Design review of a helical minibinder against a Bacillaceae competence protein

An isoleucine on a beta strand of the target, a competence protein from Bacillaceae, offered a branched hydrocarbon side chain to both helices of a 65-residue minibinder. Around it lay a stretch of sheet with alanine, valine and leucine, bordered by polar and charged residues.

Target sequence: MDQLYIEKFLIRRETLCIMPFSNLFGERHAEIVGLEDESVLVKGPPHEVMNDSLQQLGSNLKGAMKGTKKVLGKVSMPPVRLCGLQDMFWFPHKAPFHEDTVWFSLHGIEDVAAIGVNKCAVLLINGKTVHLDISEKLFKNRMARAESYKYRIEKATGRTLTYLYNPPAGFKISE

Starting binder sequence: NKVKELEEKIEKDAKEYLKKIEKLPDPKKYTEKNRKEARKLMRELGKNTNKQLAKLKKEEKKEKQ

Co-folded model of the target and the binder:
Amino acid sequence: MDQLYIEKFLIRRETLCIMPFSNLFGERHAEIVGLEDESVLVKGPPHEVMNDSLQQLGSNLKGAMKGTKKVLGKVSMPPVRLCGLQDMFWFPHKAPFHEDTVWFSLHGIEDVAAIGVNKCAVLLINGKTVHLDISEKLFKNRMARAESYKYRIEKATGRTLTYLYNPPAGFKISE
Amino acid sequence: NKVKELEEKIEKDAKEYLKKIEKLPDPKKYTEKNRKEARKLMRELGKNTNKQLAKLKKEEKKEKQ
């Protein structure tokens, strides 16, 4: 037992991506890549870290993904919103519940480049690169879904705020 | 063969670009100048890889004839 794993981690604006990590015993955990800090190890694979952070914010991963599908329609590997006001939209590079899936913050990505057959590198805003066994095209499709979801949420929130600010007589907001 | 040689070249070239990106300063010294250089290297890397992937596709077609 030579590694200290955080059991409860709250994703923040400074969190850029969550990578799978296997310790010497084959246990599946996560490495948190942040803007300025050294990497932090968290208990459980990346999707469990995502779910735990969403639960701390009053949601959960399955619910957040269902919410995305209500907005975008039927999509595989949907992005999720952690916080729209802080511009915190996250997406997986492949199957969301796979233990090898890397989760990315949309705002944390600087650039993407192909590095081989069905391989790409993601340049984060902290200068680090993450190497994936997925083509640049497919990864950018995942990014585009997150961008579309962000756009739709920002548009809907603006309409909702307009109604709340100047409601018609007798209008009430439930739930 | 030519397909294998092209695949190895793509990976070798990518490694060289990624080494240059990794030599840029850590995040506390990640200036706008370093960000611009990292983006430039990433674009050059992607351009080189995509060019070679196009060559690889041509070579794979030839081997199937």

Every structure and binding outcome here was a prediction, with no experimental measurement behind it.

That isoleucine, target Ile115, initially met binder Ala14, Leu45 and Thr49. Binder Met42 lay across target Asp111, Val112, Ala113, Ala121 and Leu123, while binder Leu18 rested on target Thr129 and His131. Binder Arg35 and Arg39 both formed salt bridges with target Glu110.

Each round applied one or two swaps to the reference, meaning the best design up to that point. All swaps were in the binder, and all residues numbered above 100 belong to the target.

1. Owing to L18N, in the first helix, the predicted complex weakened greatly. Leu18 had packed against target Thr129 and His131, whereas asparagine only grazed them. Replacing a hydrocarbon branch with an amide probably cost close packing and left a polar group without a good partner. The starting design remained the reference.

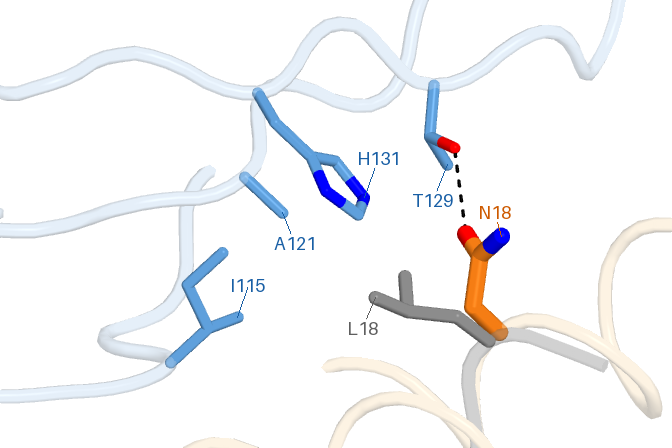
L18N is shown with the old side chain in gray, the new one in orange, and target Ile115, Ala121, Thr129 and His131 in blue. Here and below, any dashes link polar atoms that lie close in one sampled model; the text follows the consensus of the predictions, so the two can differ.

2. Model output for G46V, in the second helix, was severely impaired binding. Glycine had only brushed target Ala113 and Ala114, and valine pressed against Ala113. Elsewhere, binder Glu11 and Leu18 gained packing on Lys119 and Ala121 respectively, and Glu22 hydrogen-bonded to Thr129, but Met42 lost Ala121. The helix probably passed too close to the strand to fit a branched side chain without shifting. Glycine was kept.

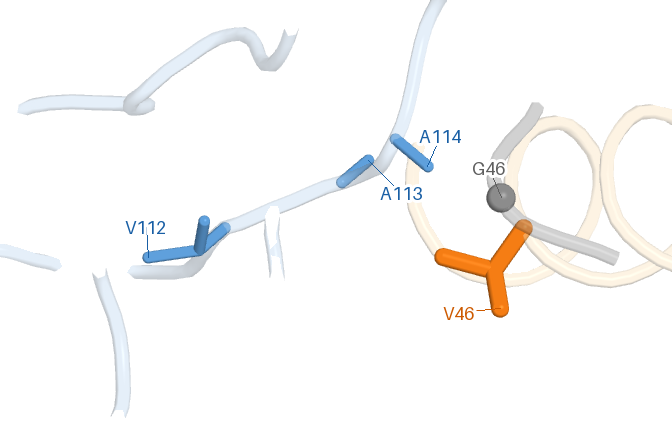
G46V is shown beside target Val112, Ala113 and Ala114.

3. Carrying M42W and G46F, the binder was predicted to attach far less firmly. Tryptophan kept methionine's partners and added a hydrogen bond to target Asp111, while phenylalanine leaned on Ala113. Binder Glu11 gained packing on Lys119, but Arg35 lost its salt bridge to Glu110 and Arg39 its packing there. Two large rings a turn apart may have displaced the second helix. Their effects could not be separated, though round 2 made position 46 a suspect. Both were dropped.

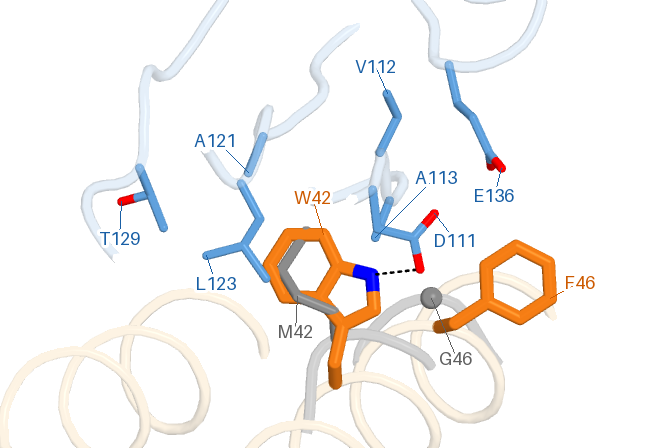
M42W and G46F are shown with target residues including Asp111, Val112, Ala113, Ala121 and Leu123.

4. With R35E, in the second helix, the binder was expected to bind less tightly. The salt bridge to target Glu110 gave way to contact between two negatively charged side chains, and binder Tyr30 slipped off Ile125 and Asn126. Repulsion in place of attraction was the likely cause, and Arg35 stayed.

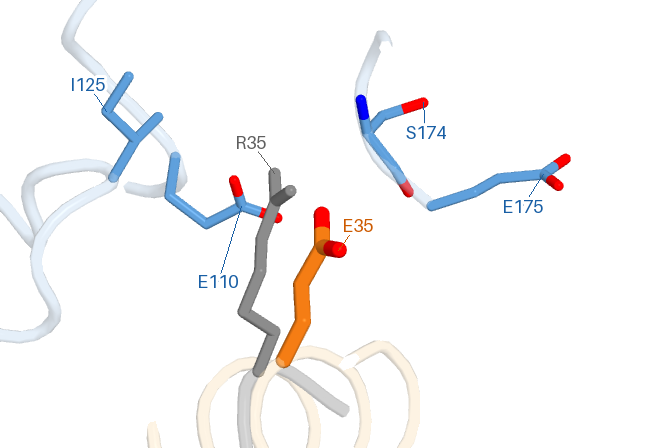
R35E is shown with target Glu110, Ile125, Ser174 and Glu175.

5. Owing to L18H, the modelled complex weakened sharply. Histidine still packed against target Thr129 and His131 and even hydrogen-bonded to the latter, so the contacts alone did not explain the loss. Together with L18N, this suggested that the position needed a nonpolar side chain, perhaps because a polar one paid too much to shed its water. Leucine was retained.

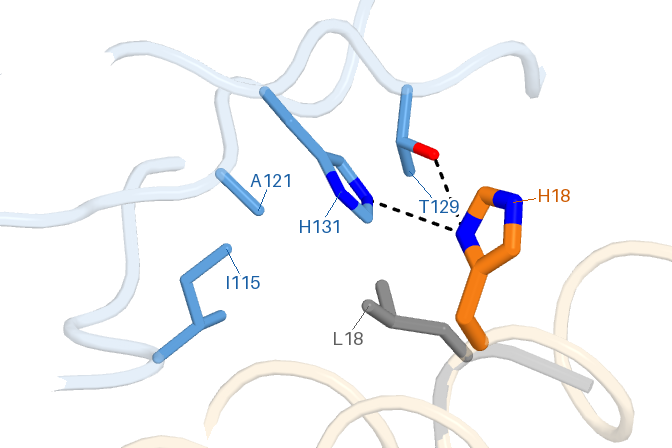
L18H is shown among target Ile115, Ala121, Thr129 and His131.

6. Model output for N34A with M42F, both in the second helix, was essentially unaltered binding. Position 34 had no lasting contact with the target in either form. Phenylalanine covered methionine's patch and also reached target Val122, which suggested that this largely nonpolar surface could accept a flat ring as well as a flexible chain. Neither swap was adopted.

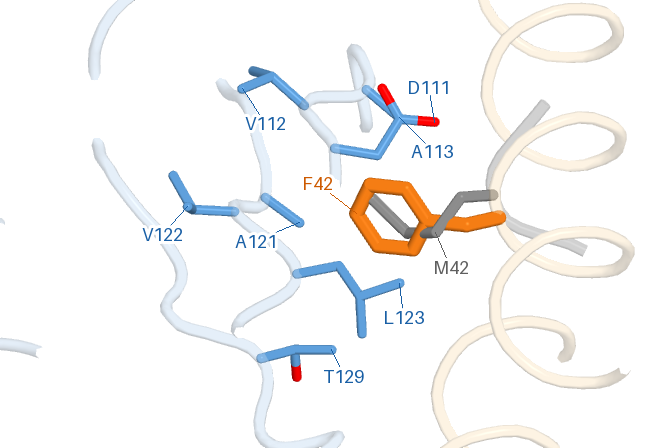
M42F is shown over target Asp111, Val112, Ala113, Ala121, Val122 and Leu123.

7. Carrying K36A and R39I, in the second helix, the binder was predicted to attach more firmly. Position 36 made no steady target contact before or after. Ile39 gave up arginine's salt bridge but still packed against target Glu110. With Arg35 available to pair with that charge, a compact hydrocarbon may have served better than a second long, flexible cation, and alanine may have steadied the helix. Neither swap was tested alone, and both entered the new reference.

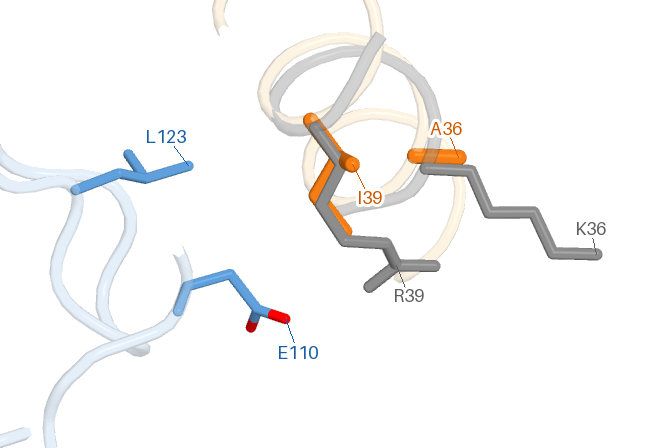
R39I and K36A are shown with target Glu110 and Leu123.

8. With K40R and K62L, the binder was expected to bind about as tightly as the new reference. Neither of these second-helix positions engaged the target before or after, which probably explained the indifference to keeping one charge and removing the other. The reference stood.

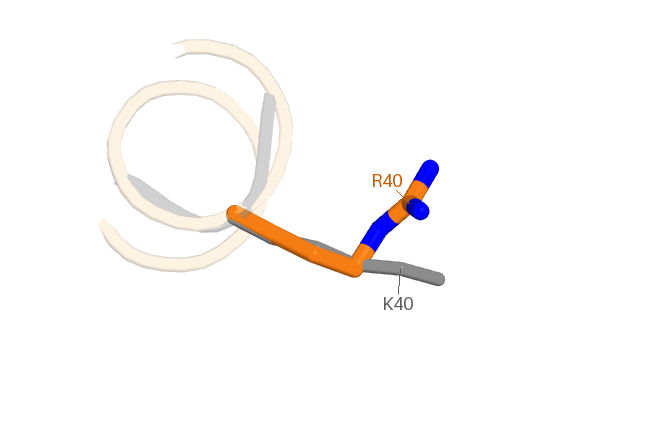
K40R is shown with no target residue near enough to draw.

9. After E16G and M42F, the predicted complex held together much as before. Position 16, in the first helix, had no steady target contact as either residue, and Phe42 again added target Val122 to methionine's partners. Glycine tends to loosen helices, but no net cost appeared for this pair. Neither swap was kept.

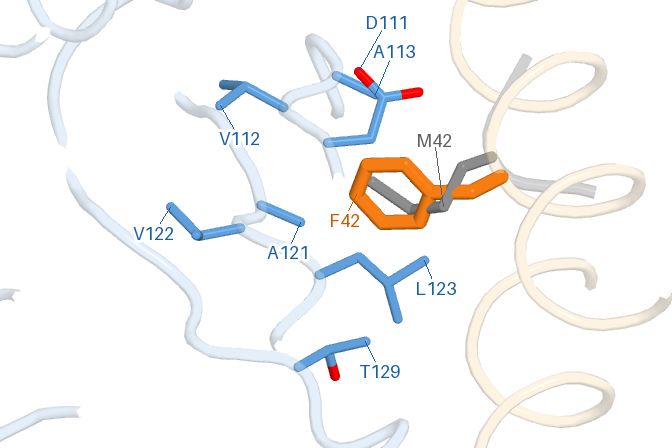
M42F is shown against target residues including Ala113, Ala121, Val122 and Leu123.

10. Model output for M42F alone was roughly unaltered binding. The ring kept the contacts with target Asp111, Val112, Ala113, Ala121 and Leu123 and extended to Val122. Testing it in isolation made it less likely that the companion swaps in rounds 6 and 9 had hidden a benefit. Methionine apparently covered the patch well enough, and it stayed.

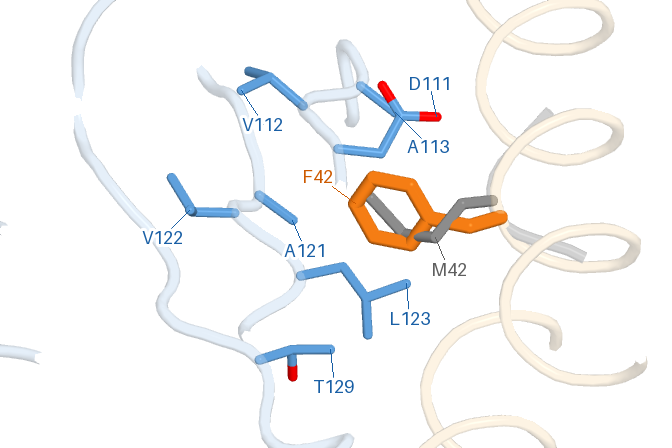
M42F is shown with target Asp111 to Ala113, Ala121 to Leu123, and Thr129.

11. Carrying E22D and P27Q, the binder was predicted to attach with about equal firmness. In the first helix, Glu22 had only skimmed target Thr129 and His131, and the shorter aspartate hydrogen-bonded to Thr129. In the loop, glutamine lost proline's faint contact with target Asp37. The new hydrogen bond may have done little more than replace one to water. The pair was not carried forward.

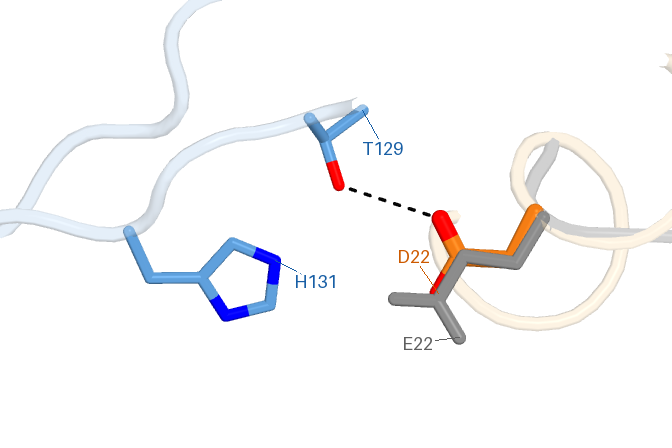
E22D is shown beside target Thr129 and His131.

12. With P25A, at the end of the first helix, the binder was expected to bind more tightly. Proline had made no steady target contact, whereas alanine settled against target Gly127, although binder Leu18 lost its packing on Thr129. Glycine leaves the backbone open to a close approach, which plausibly suited a methyl group. Removing proline's constraint may also have eased the helix end. This design became the reference.

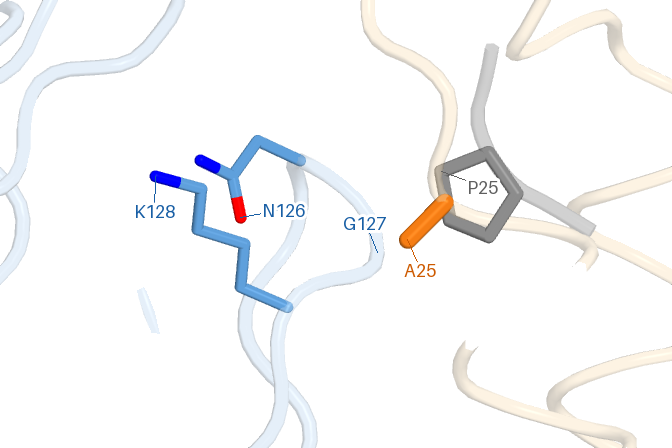
P25A is shown next to target Asn126, Gly127 and Lys128.

13. After K61A, the modelled complex stayed about as strong as the updated reference. This position, near the end of the second helix, did not engage the target as lysine or alanine. Binder Leu18 regained its packing on target Thr129 without evident benefit, and the swap was set aside.

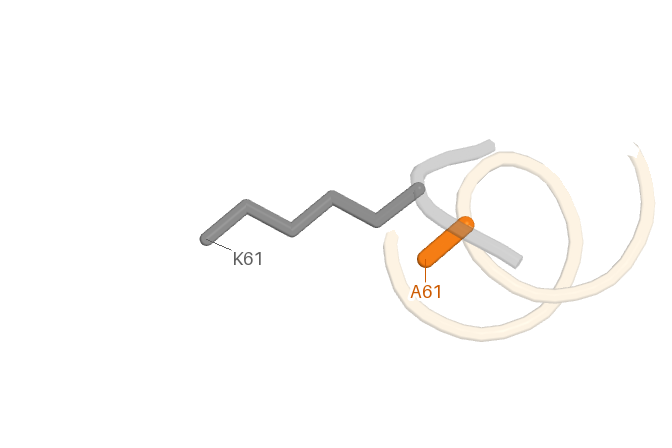
K61A is shown without any target residue close enough to include.

14. Model output for M42F, now alongside Ala25, was again little change in binding. Here Met42 contacted target Asp111, Val112, Ala113 and Leu123, and phenylalanine added Ala121 and Val122. Binder Leu18 recovered Thr129, but Leu45 lost Ala113. The ring seemed to redistribute packing without improving it overall, so methionine remained.

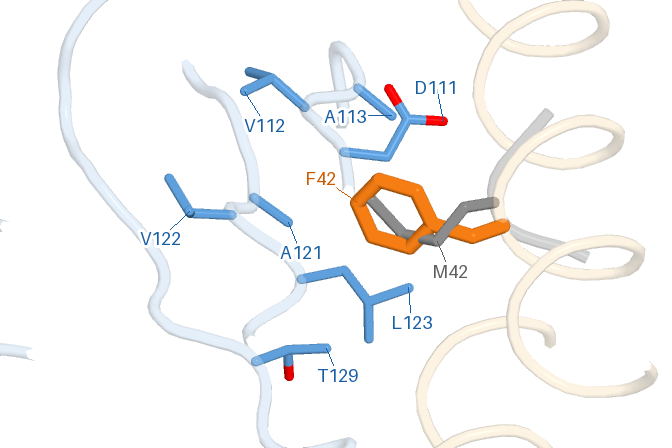
M42F is shown facing target residues including Val112, Ala113, Ala121, Val122 and Leu123.

15. Carrying N50D, in the second helix, the binder was predicted to attach about as firmly. Asparagine had lightly touched target Ala114 and Glu136, and aspartate placed a negative charge near that glutamate. Binder Leu18 again picked up Thr129. Unlike R35E, this swap broke no salt bridge, and water may have screened the repulsion at the rim of the site. The reference was unchanged.

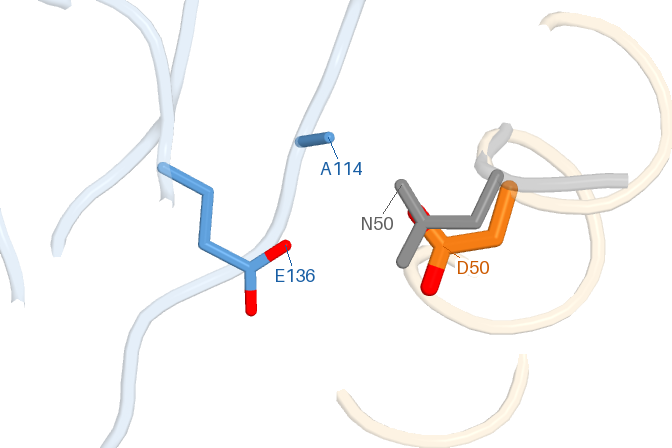
N50D is shown with target Ala114 and Glu136.

16. With K51R, the binder was expected to bind about as tightly. The swap preserved a positive charge at a second-helix position with no lasting target contact. Packing between binder Leu18 and target Thr129 returned here too, and its appearance after unrelated swaps suggested a marginal contact. Lysine was kept.

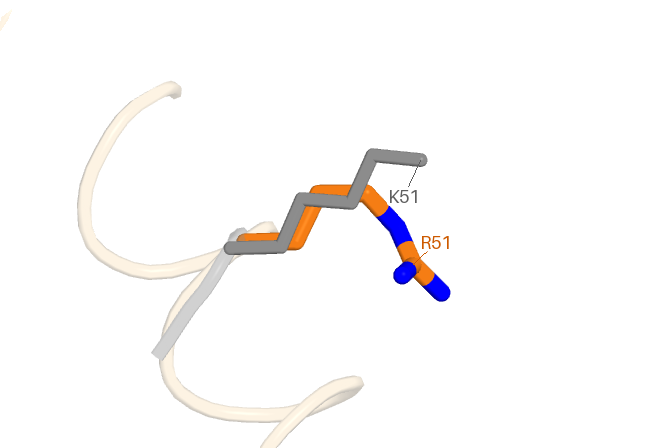
K51R is shown with no target residue within drawing distance.

17. Owing to I10H and A25Q, both in the first helix, the predicted complex weakened. Ile10 had scarcely reached target Ile115 and Gly116, while histidine packed against both and hydrogen-bonded to the Ile115 backbone. Gln25 kept Gly127, added Lys128 and hydrogen-bonded to the Asn126 backbone. Binder Pro27, Arg35 and Ala38 gained packing on target Asp37, Glu110 and Leu123 respectively, but Ala14 lost Ile115 and Met42 lost Asp111. Larger polar groups at the margins may have unsettled the central packing, though the loss could not be assigned to either swap. Both were discarded.

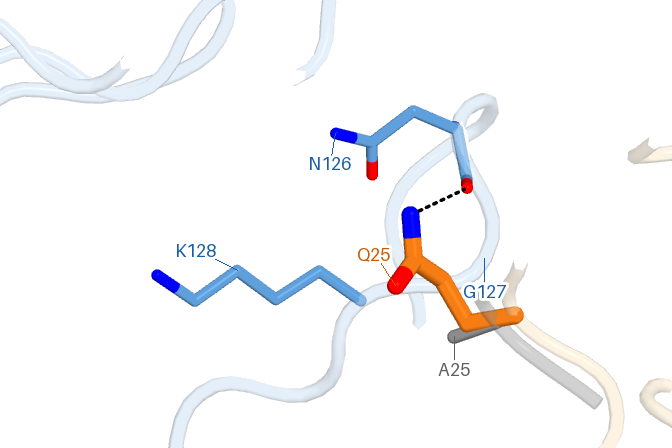
A25Q is shown beside target Asn126, Gly127 and Lys128.

18. Model output for M42F with K64A was broadly unaltered binding. Position 64, at the tail of the second helix, made no steady target contact either way. As in round 14, Phe42 added target Ala121 and Val122, while binder Leu18 gained Thr129 and Leu45 lost Ala113. The same trade apparently balanced out, and neither swap was retained.

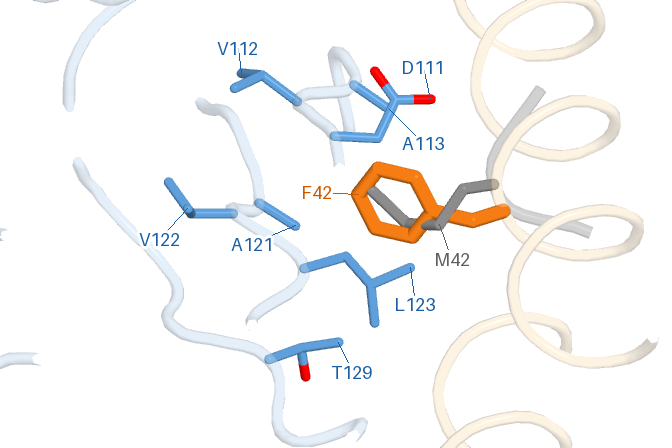
M42F is shown near target residues including Asp111, Ala113, Ala121, Val122 and Thr129.

19. Carrying L6I and L45M, the binder was predicted to attach with much the same firmness. Position 6, in the first helix, stayed out of steady contact. In the second helix, Met45 kept leucine's contact with target Ile115 but lost Ala113, and binder Arg43 formed a salt bridge with Asp111. Continued nonpolar cover of Ile115 may have sufficed, or the bridge may have offset a loss. The reference stood.

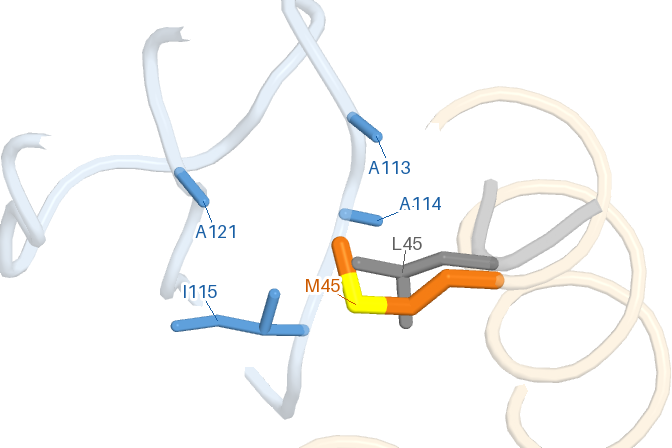
L45M is shown with target Ala113, Ala114, Ile115 and Ala121.

The best design overall was the reference from round 12, which carried P25A, K36A and R39I. It was predicted to bind better than the starting design, and its interface was modelled with confidence.

Final binder sequence: NKVKELEEKIEKDAKEYLKKIEKLADPKKYTEKNRAEAIKLMRELGKNTNKQLAKLKKEEKKEKQ

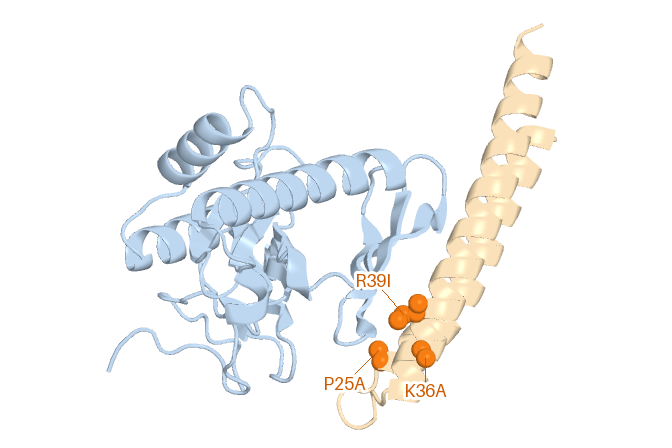
The whole final complex is shown with the target in pale blue, the binder in pale orange, and the side chains from P25A, K36A and R39I as orange spheres.

The predictions favored a binder that covered the target's strands with mostly nonpolar side chains. Binder Ala14, Leu18, Leu45 and Thr49 gathered around target Ile115, with Thr49 also hydrogen-bonding to the Ala114 backbone. At the margins, binder Leu53 met Val117, Tyr30 met Asn126 and Gly127, and Glu22 hydrogen-bonded to Thr129 and His131. Positions 14, 30, 49 and 53 were never varied, so their preferences remained untested.

Among the binder positions tested, the predictions favored leucine at 18, glycine at 46, a small alanine at 25 and a positive arginine at 35 facing target Glu110, along with Ile39 and Ala36 as a pair. Position 42 accepted methionine or phenylalanine about equally, and 45 appeared to accept leucine or methionine. The changes to avoid were polar residues at 18, added bulk at 46 (alone or with tryptophan at 42), a negative charge at 35, and His10 combined with Gln25. Extra contacts were a poor guide by themselves, since several designs gained hydrogen bonds and still lost predicted binding strength.